Refining a minibinder against a sponge CARD domain

The binder covered a mostly helical face of a CARD domain-containing protein from Amphimedon queenslandica, where nonpolar side chains lay among charged and polar ones. It was an 82-residue minibinder that met this surface mainly with its second and third helices.

Target sequence: MTECTGMIKERLDLNTLVDKLLEKRMINEREKTKVLDERCGLTANQRMDELLSLVKASIREDGEDFGLFLEIIKQENTRRADRLAQTLLDNYKRLL

Starting binder sequence: PSERERMEAILRKARRLKRIGRREVAMLRREGIVSEGMAYFLKSLVDLFADLAETTDSLRDLEIYASTLEMLVKVLEEWRAQ

Folding the sequences together gives this model.
Amino acid sequence: MTECTGMIKERLDLNTLVDKLLEKRMINEREKTKVLDERCGLTANQRMDELLSLVKASIREDGEDFGLFLEIIKQENTRRADRLAQTLLDNYKRLL
Amino acid sequence: PSERERMEAILRKARRLKRIGRREVAMLRREGIVSEGMAYFLKSLVDLFADLAETTDSLRDLEIYASTLEMLVKVLEEWRAQ
């Protein structure tokens, strides 16, 4: 039986992640526009790299943004990704 | 041990966890357990947490980042073992 089994099928939606980071003010509108600008010819992976570089900078400026980031990735609509993010968040909260 | 010595020990562990985490993500991808997009994201999380550990001057933050990385690696290993 070769039908789809065992594969985690979710993809992280870059637009959703960007919007949630903007909502929490970890990035600003200019940064959102730059990450999503189709004219730059960036691949999805390169856009993710750019976005996570901004997340890193935000966390380095304010360490509490680490917990906000974990909350943001928890809100993805996949069962295994939700469990992963919740596990990381629970661990973070135990360390506070 | 001094705070500097404790931080260096934690950082060595974080570097090892980074190598393990990247390997585990690659295996999850090759075995078809995660999609290409998810594999890239997971590898990026491993790199992010390791880089935060490399660049902080705070023992408390280093402990948090290294512990988070360790938990991520543990979850990836569990996913592979199913």

Every statement about binding here rests on a computed assessment of a modelled interface, so neither structures nor outcomes were measured. Each candidate was built on the running best and compared with it, and its substitutions were kept only if it took that place. Residues belong to the binder unless marked as the target's.

The first candidate combined L48Q, L52E and L72F. L48 had packed against target K56 and F69, L52 against target I59 and F66, and L72 against target L84. The set was predicted to diminish binding sharply. No reliable pose emerged, possibly because polar groups had replaced leucines on a greasy surface.

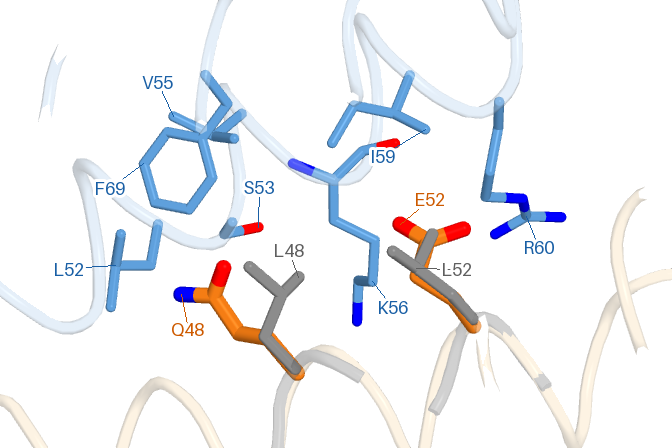
L52E and L48Q, with the variant laid onto the earlier pose near target K56, I59 and F69; old side chains are gray, new ones orange and target residues blue. Throughout, dashed lines are the polar contacts of just the one model drawn; the description keeps to bonds found in a majority of the models.

S44F, F49Y and T68L came next. S44 had grazed target D49 and L52, while F49 and T68 both rested on target F66 and L88. This candidate was a far poorer predicted binder, and it could not be placed with confidence. Every substitution added bulk, so crowding was a plausible cause.

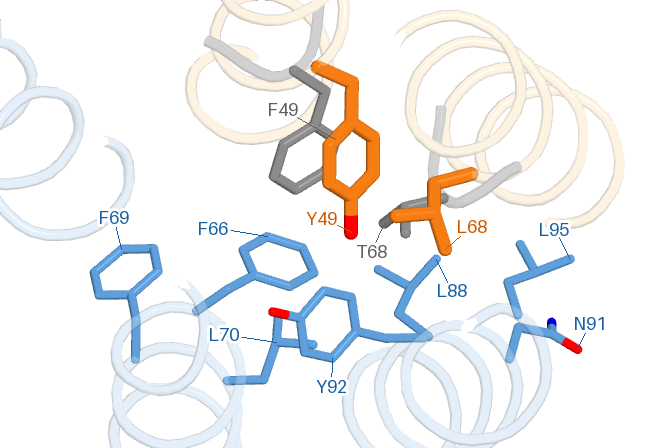
T68L and F49Y near target F66, F69 and L88.

M38F, Y40H and S44A were tried together. M38 had lain against target E10, Y40 had packed on target N45, M48 and D49 with a hydrogen bond to D49, and S44 had made only glancing contact. The trio was expected to enhance affinity and became the running best. F38 reached target A81 as well as E10, and H40 kept the bond to target D49 while adding one to the target N45 backbone. Either could have helped, whereas A44 still made little contact.

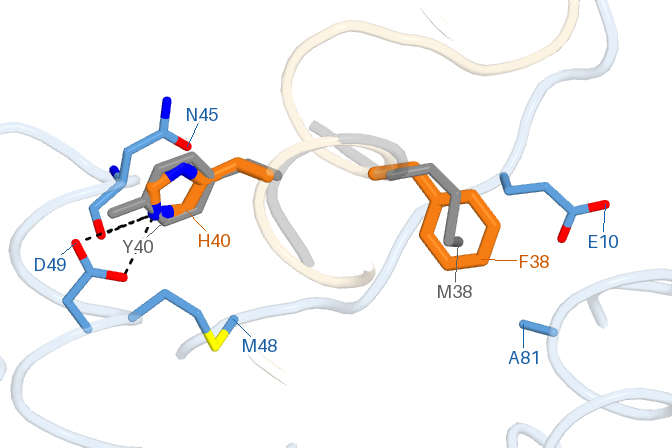
Y40H and M38F with target E10, N45, D49 and A81.

D51Q and I64Q altered a salt bridge to target K56 and a nonpolar contact with target F66, Y92 and L95, respectively. The pair was predicted to destabilize the complex. Q51 offered target K56 a neutral hydrogen bond and Q64 lost target F66, so weaker charge pairing or poorer packing may have been responsible.

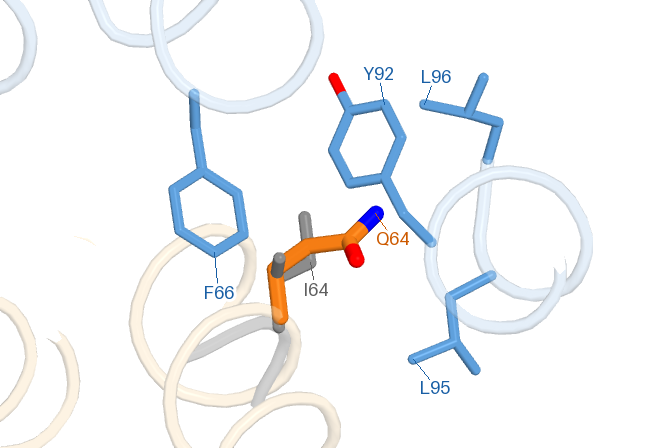
I64Q beside target F66, Y92 and L95.

F38H and Y65D replaced rings that had packed on target E10 and A81, and on target F66, respectively. The result was inferior by the score. H38 only brushed target E10 and D65 scarcely reached target F66, suggesting that these more polar side chains covered the surface less well.

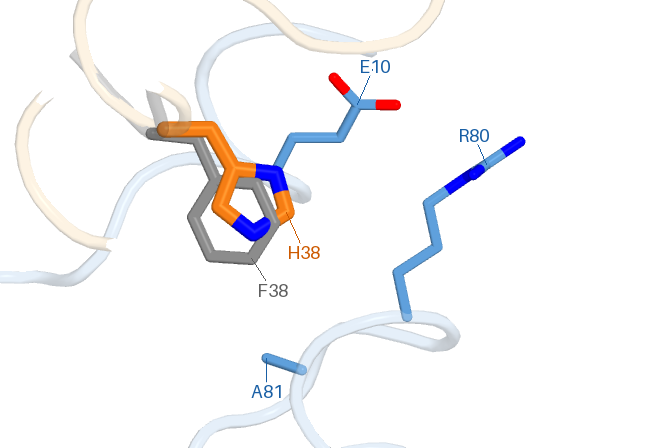
F38H near target E10, R80 and A81.

L48Q was then paired with D51E. L48 had contacted target K56 and F69, and D51 had formed the salt bridge to target K56. These substitutions were expected to reduce affinity greatly. Q48 hydrogen-bonded to the target L52 backbone but left target F69, while E51 switched its salt bridge to target R60. Both candidates carrying L48Q had fared badly, hinting that this position needed a nonpolar side chain.

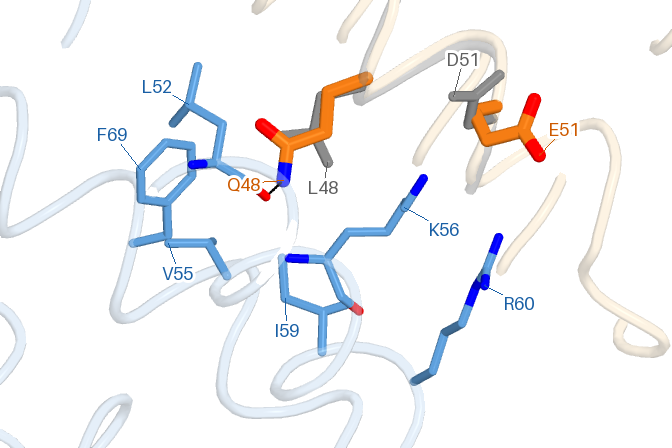
L48Q and D51E with target L52, K56, R60 and F69.

Another candidate carried A44L, L45F and Q82Y. L45 had packed on target F69, whereas A44 had only skimmed target D49 and L52, and Q82 target R80. It was far inferior by the score. Yet L44 now packed on target M48, D49 and L52, and F45 extended to target L84 and L88. H40 lost its packing on target D49, so the added bulk may have disturbed a close fit.

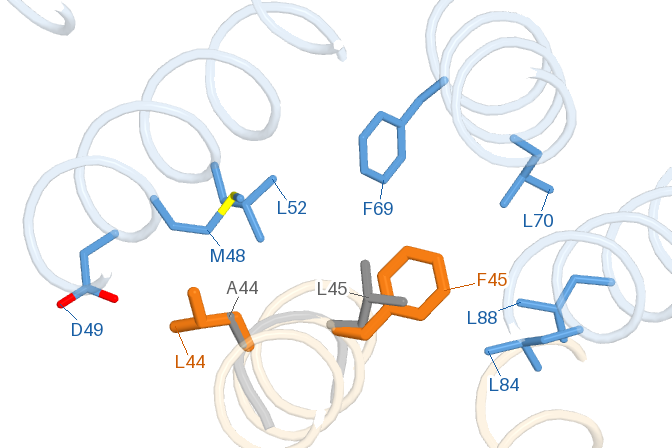
L45F and A44L among target M48, D49, L52, F69, L84 and L88.

L42N and L52F changed one leucine that grazed target L84 and another that sat on target I59 and F66. Together they were predicted to diminish binding. F52 kept those partners and added target K56, but neighboring L48 lost target F69, perhaps displaced by the ring. N42 remained at the margin.

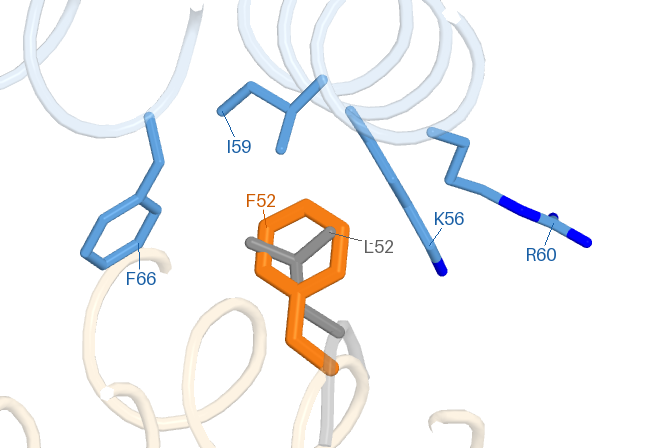
L52F with target K56, I59 and F66.

In the candidate with E63R and Y65N, the old glutamate had hardly met target L95, and the tyrosine had packed on target F66. It was a poorer predicted binder. N65 largely withdrew from target F66, and R60 lost its hydrogen bond to the target L95 backbone. As with Y65D, removing the ring was a plausible cost.

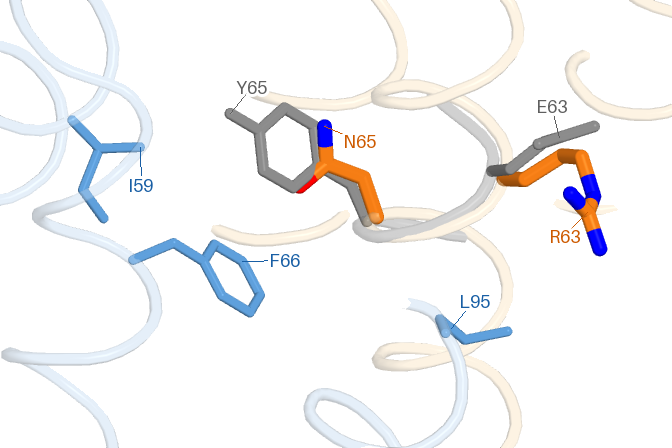
Y65N and E63R near target I59, F66 and L95.

E8R, R60L and M71Q followed. E8 had no steady partner, R60 bonded to the target L95 backbone, and M71 lay against target N91. Predicted affinity was essentially unchanged. Q71 still packed on target N91, and L60 gave up the hydrogen bond, which therefore seemed dispensable.

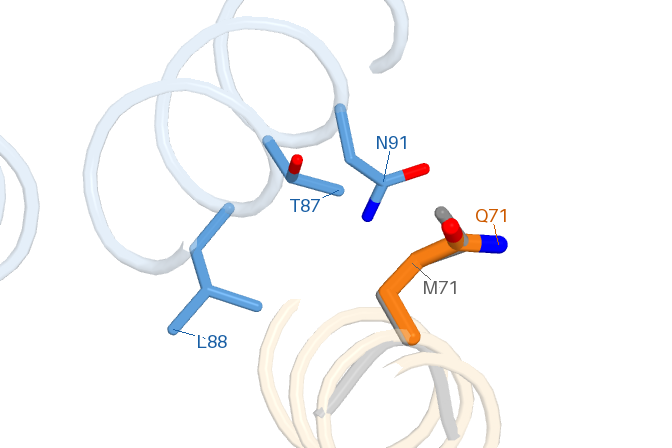
M71Q beside target T87, L88 and N91.

L42V and T68S shortened a residue at the edge of target L84 and one resting on target F66 and L88. The pair was predicted to stabilize the complex and was carried forward in the new running best. S68 retained only target F66, but M71 gained target T87 and L88, and F38 gained target R80. Smaller side chains may have let the helices settle, although neither substitution was tested alone.

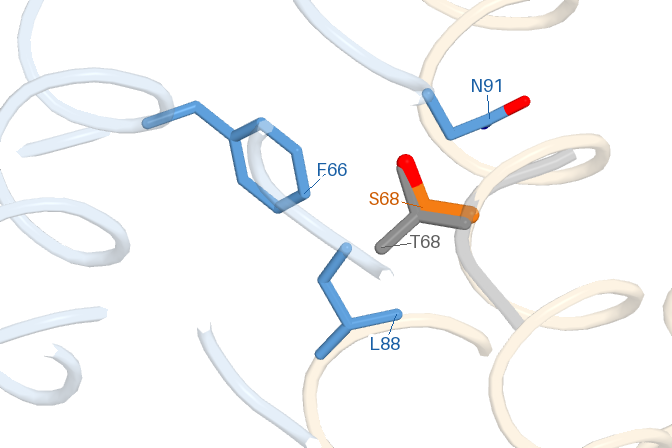
T68S with target F66, L88 and N91.

H40S was combined with A44L. H40 had hydrogen-bonded to target D49 and the target N45 backbone, while A44 had little contact. This was expected to reduce affinity. S40 bonded only to target N45, and L44 again pressed on target M48, D49 and L52. The lost histidine interactions, crowding at position 44, or both could have accounted for it.

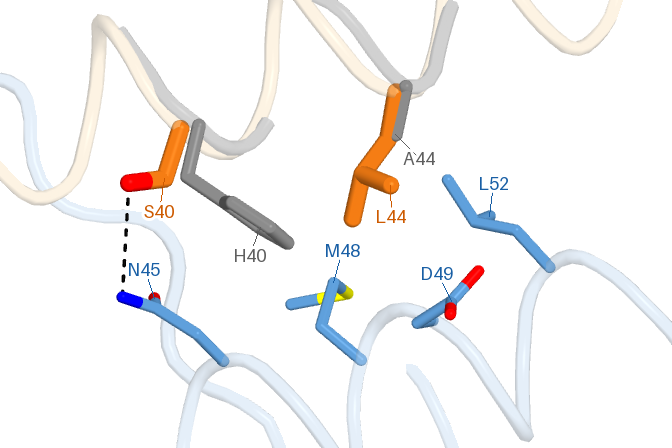
A44L and H40S near target N45, M48, D49 and L52.

Next came F38M and L48F. F38 was then packing on target R11, R80 and A81, and L48 on target K56 and F69. The candidate proved inferior by the score. M38 packed only on target E10. F48 spread onto target L52, V55 and I59, but F41, Y65 and S68 each lost packing, so its wider reach may have come at their expense.

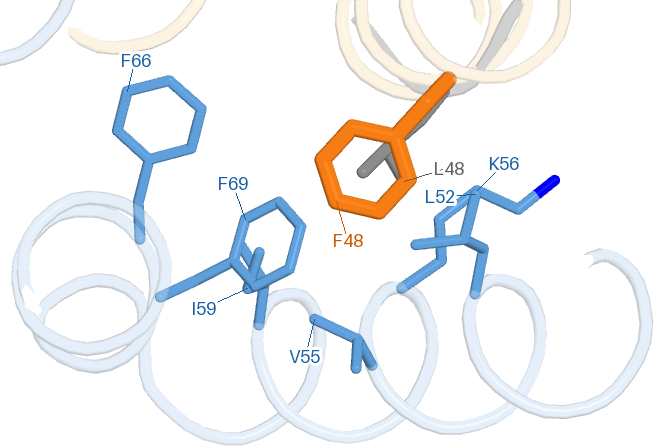
L48F among target L52, V55, K56, I59 and F69.

I64Y and S67V concerned the third helix, where I64 packed on target F66, Y92 and L95, and S67 hydrogen-bonded to target N91. They were predicted to destabilize the complex severely. Y64 reached target L96 but left F66, and V67 lay on target L95 with no hydroxyl to offer N91. The new contacts apparently did not make up for the old.

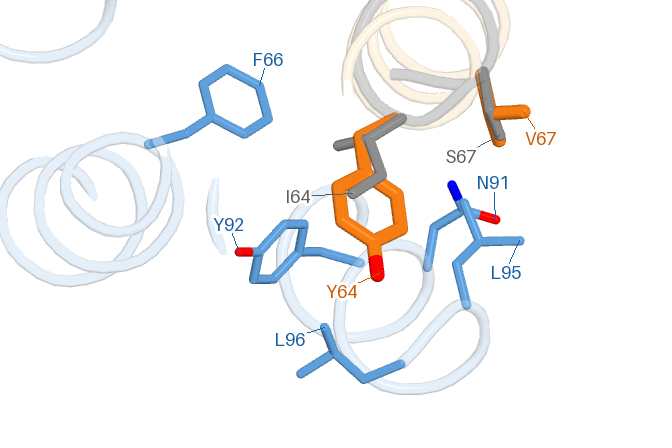
I64Y and S67V with target F66, N91, Y92, L95 and L96.

V25A and L62T involved residues in the first and third helices with no steady target contact. The pair was predicted to boost binding, and this candidate took over as the running best. Neither new residue contacted the target steadily, but E36 gained a hydrogen bond to target N45, and F41 and L45 reached target I73. The effect was presumably indirect, perhaps through a shift in the binder's own packing.

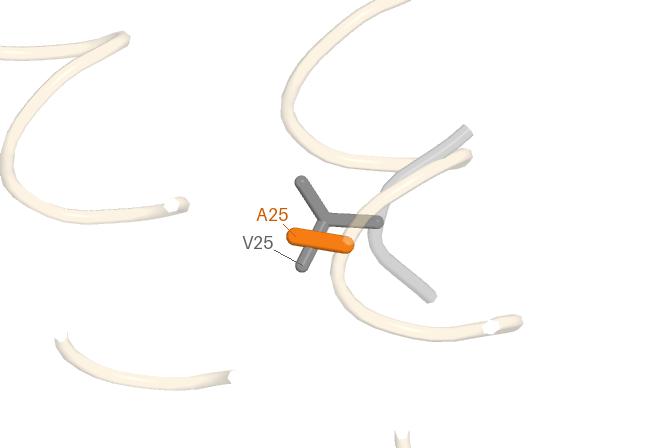
V25A, with no target residue close enough to be drawn.

S35D and R60K were tested together. Loop residue S35 had packed on target K9 and bonded to the target E10 backbone, and R60 had bonded to the target L95 backbone. The candidate was about level by the score. K60 preserved its bond, while D35 traded the serine's contacts for a salt bridge with target R11, seemingly an even exchange.

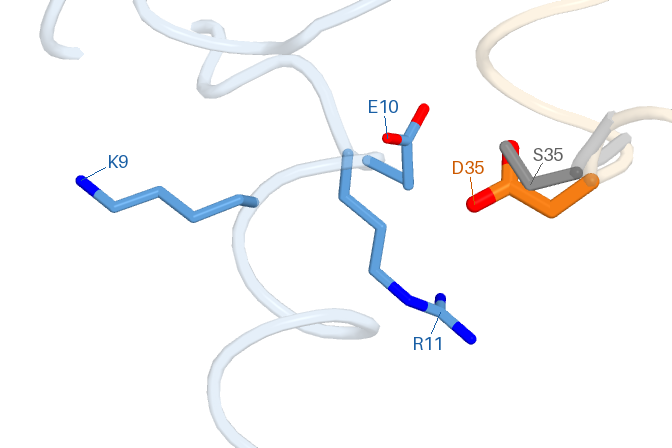
S35D beside target K9, E10 and R11.

S35D appeared again with A44S and M71E. S35 had contacted target K9 and E10, A44 had grazed target D49 and L52, and M71 had packed on target T87, L88 and N91. Little change in affinity was expected. D35 again paired with target R11, S44 hydrogen-bonded to target D49, and E71 kept the methionine's partners. Exposure to water may have offset the value of the new polar bonds.

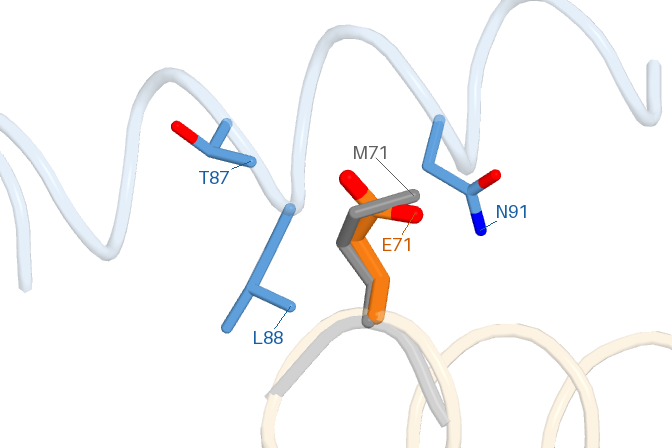
M71E with target T87, L88 and N91.

F38I and F41S removed rings from the second helix. F38 had covered target E10, R80 and A81, and F41 had nestled among target L12, M48, L52 and I73. The result was a much poorer predicted binder. I38 packed only on target E10 and R11, and S41 only on target L12, probably leaving a nonpolar hollow unfilled.

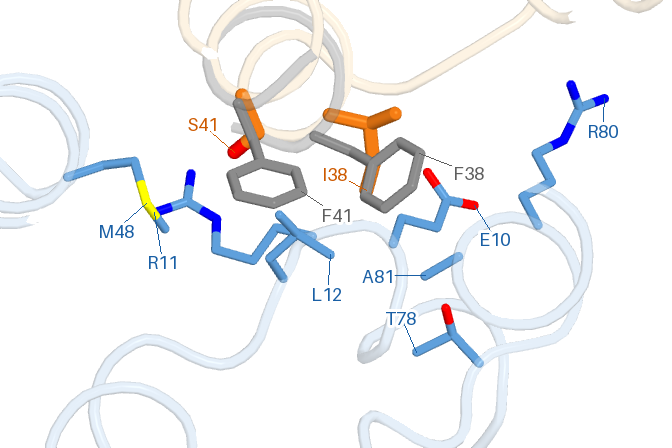
F38I and F41S near target E10, R11, L12, M48, R80 and A81.

H40S, F41I and S67Y were also combined. H40 had bonded to target N45 and D49, F41 had occupied the hollow by target M48 and I73, and S67 had bonded to target N91. The set was expected to reduce affinity steeply. S40 hardly reached target N45, I41 kept only target M48, and Y67 lay on target L95 without the serine's bond. Any of these losses could have contributed.

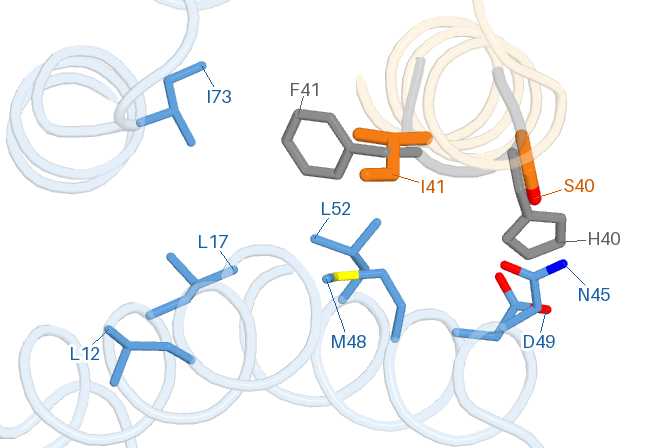
F41I and H40S with target L12, N45, M48, D49, L52 and I73.

The best design overall carried V25A, M38F, Y40H, L42V, S44A, L62T and T68S. It was a far better predicted binder than the start, with a confidently modelled interface.

Final binder sequence: PSERERMEAILRKARRLKRIGRREAAMLRREGIVSEGFAHFVKALVDLFADLAETTDSLRDTEIYASSLEMLVKVLEEWRAQ

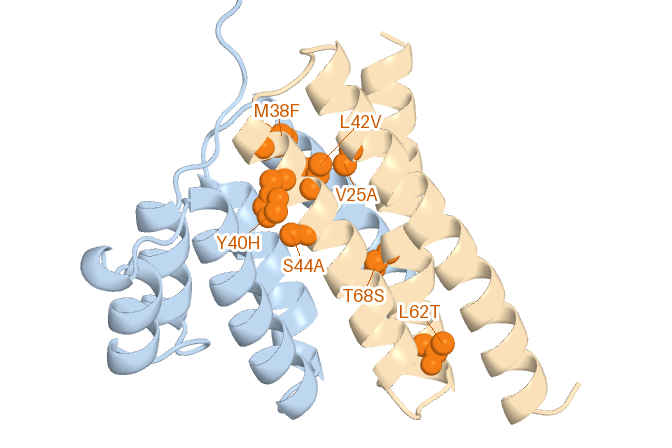
The whole final complex, with the target pale blue, the binder pale orange and side chains that differ from the start as orange spheres.

Because substitutions always came in groups, the preferences at single positions remained inferences. The predictions favored a closely fitted nonpolar core: phenylalanine at 41 against target L12, M48, L52 and I73, and leucines at 45, 48 and 52 across target F69, I59 and F66. F49, I64 and Y65 completed the cover of target F66. At the rim, they favored phenylalanine at 38 by target R80 and A81, histidine at 40 for target N45 and D49, aspartate at 51 for target K56, and serine at 67 for target N91.

Small side chains were favored at 44 and 68, while 35, 60 and 71 tolerated the alternatives tried. The predictions argued against putting polar groups in the core, removing the rings at 38, 41 and 65, or enlarging the core leucines, even when the larger side chain touched more of the target.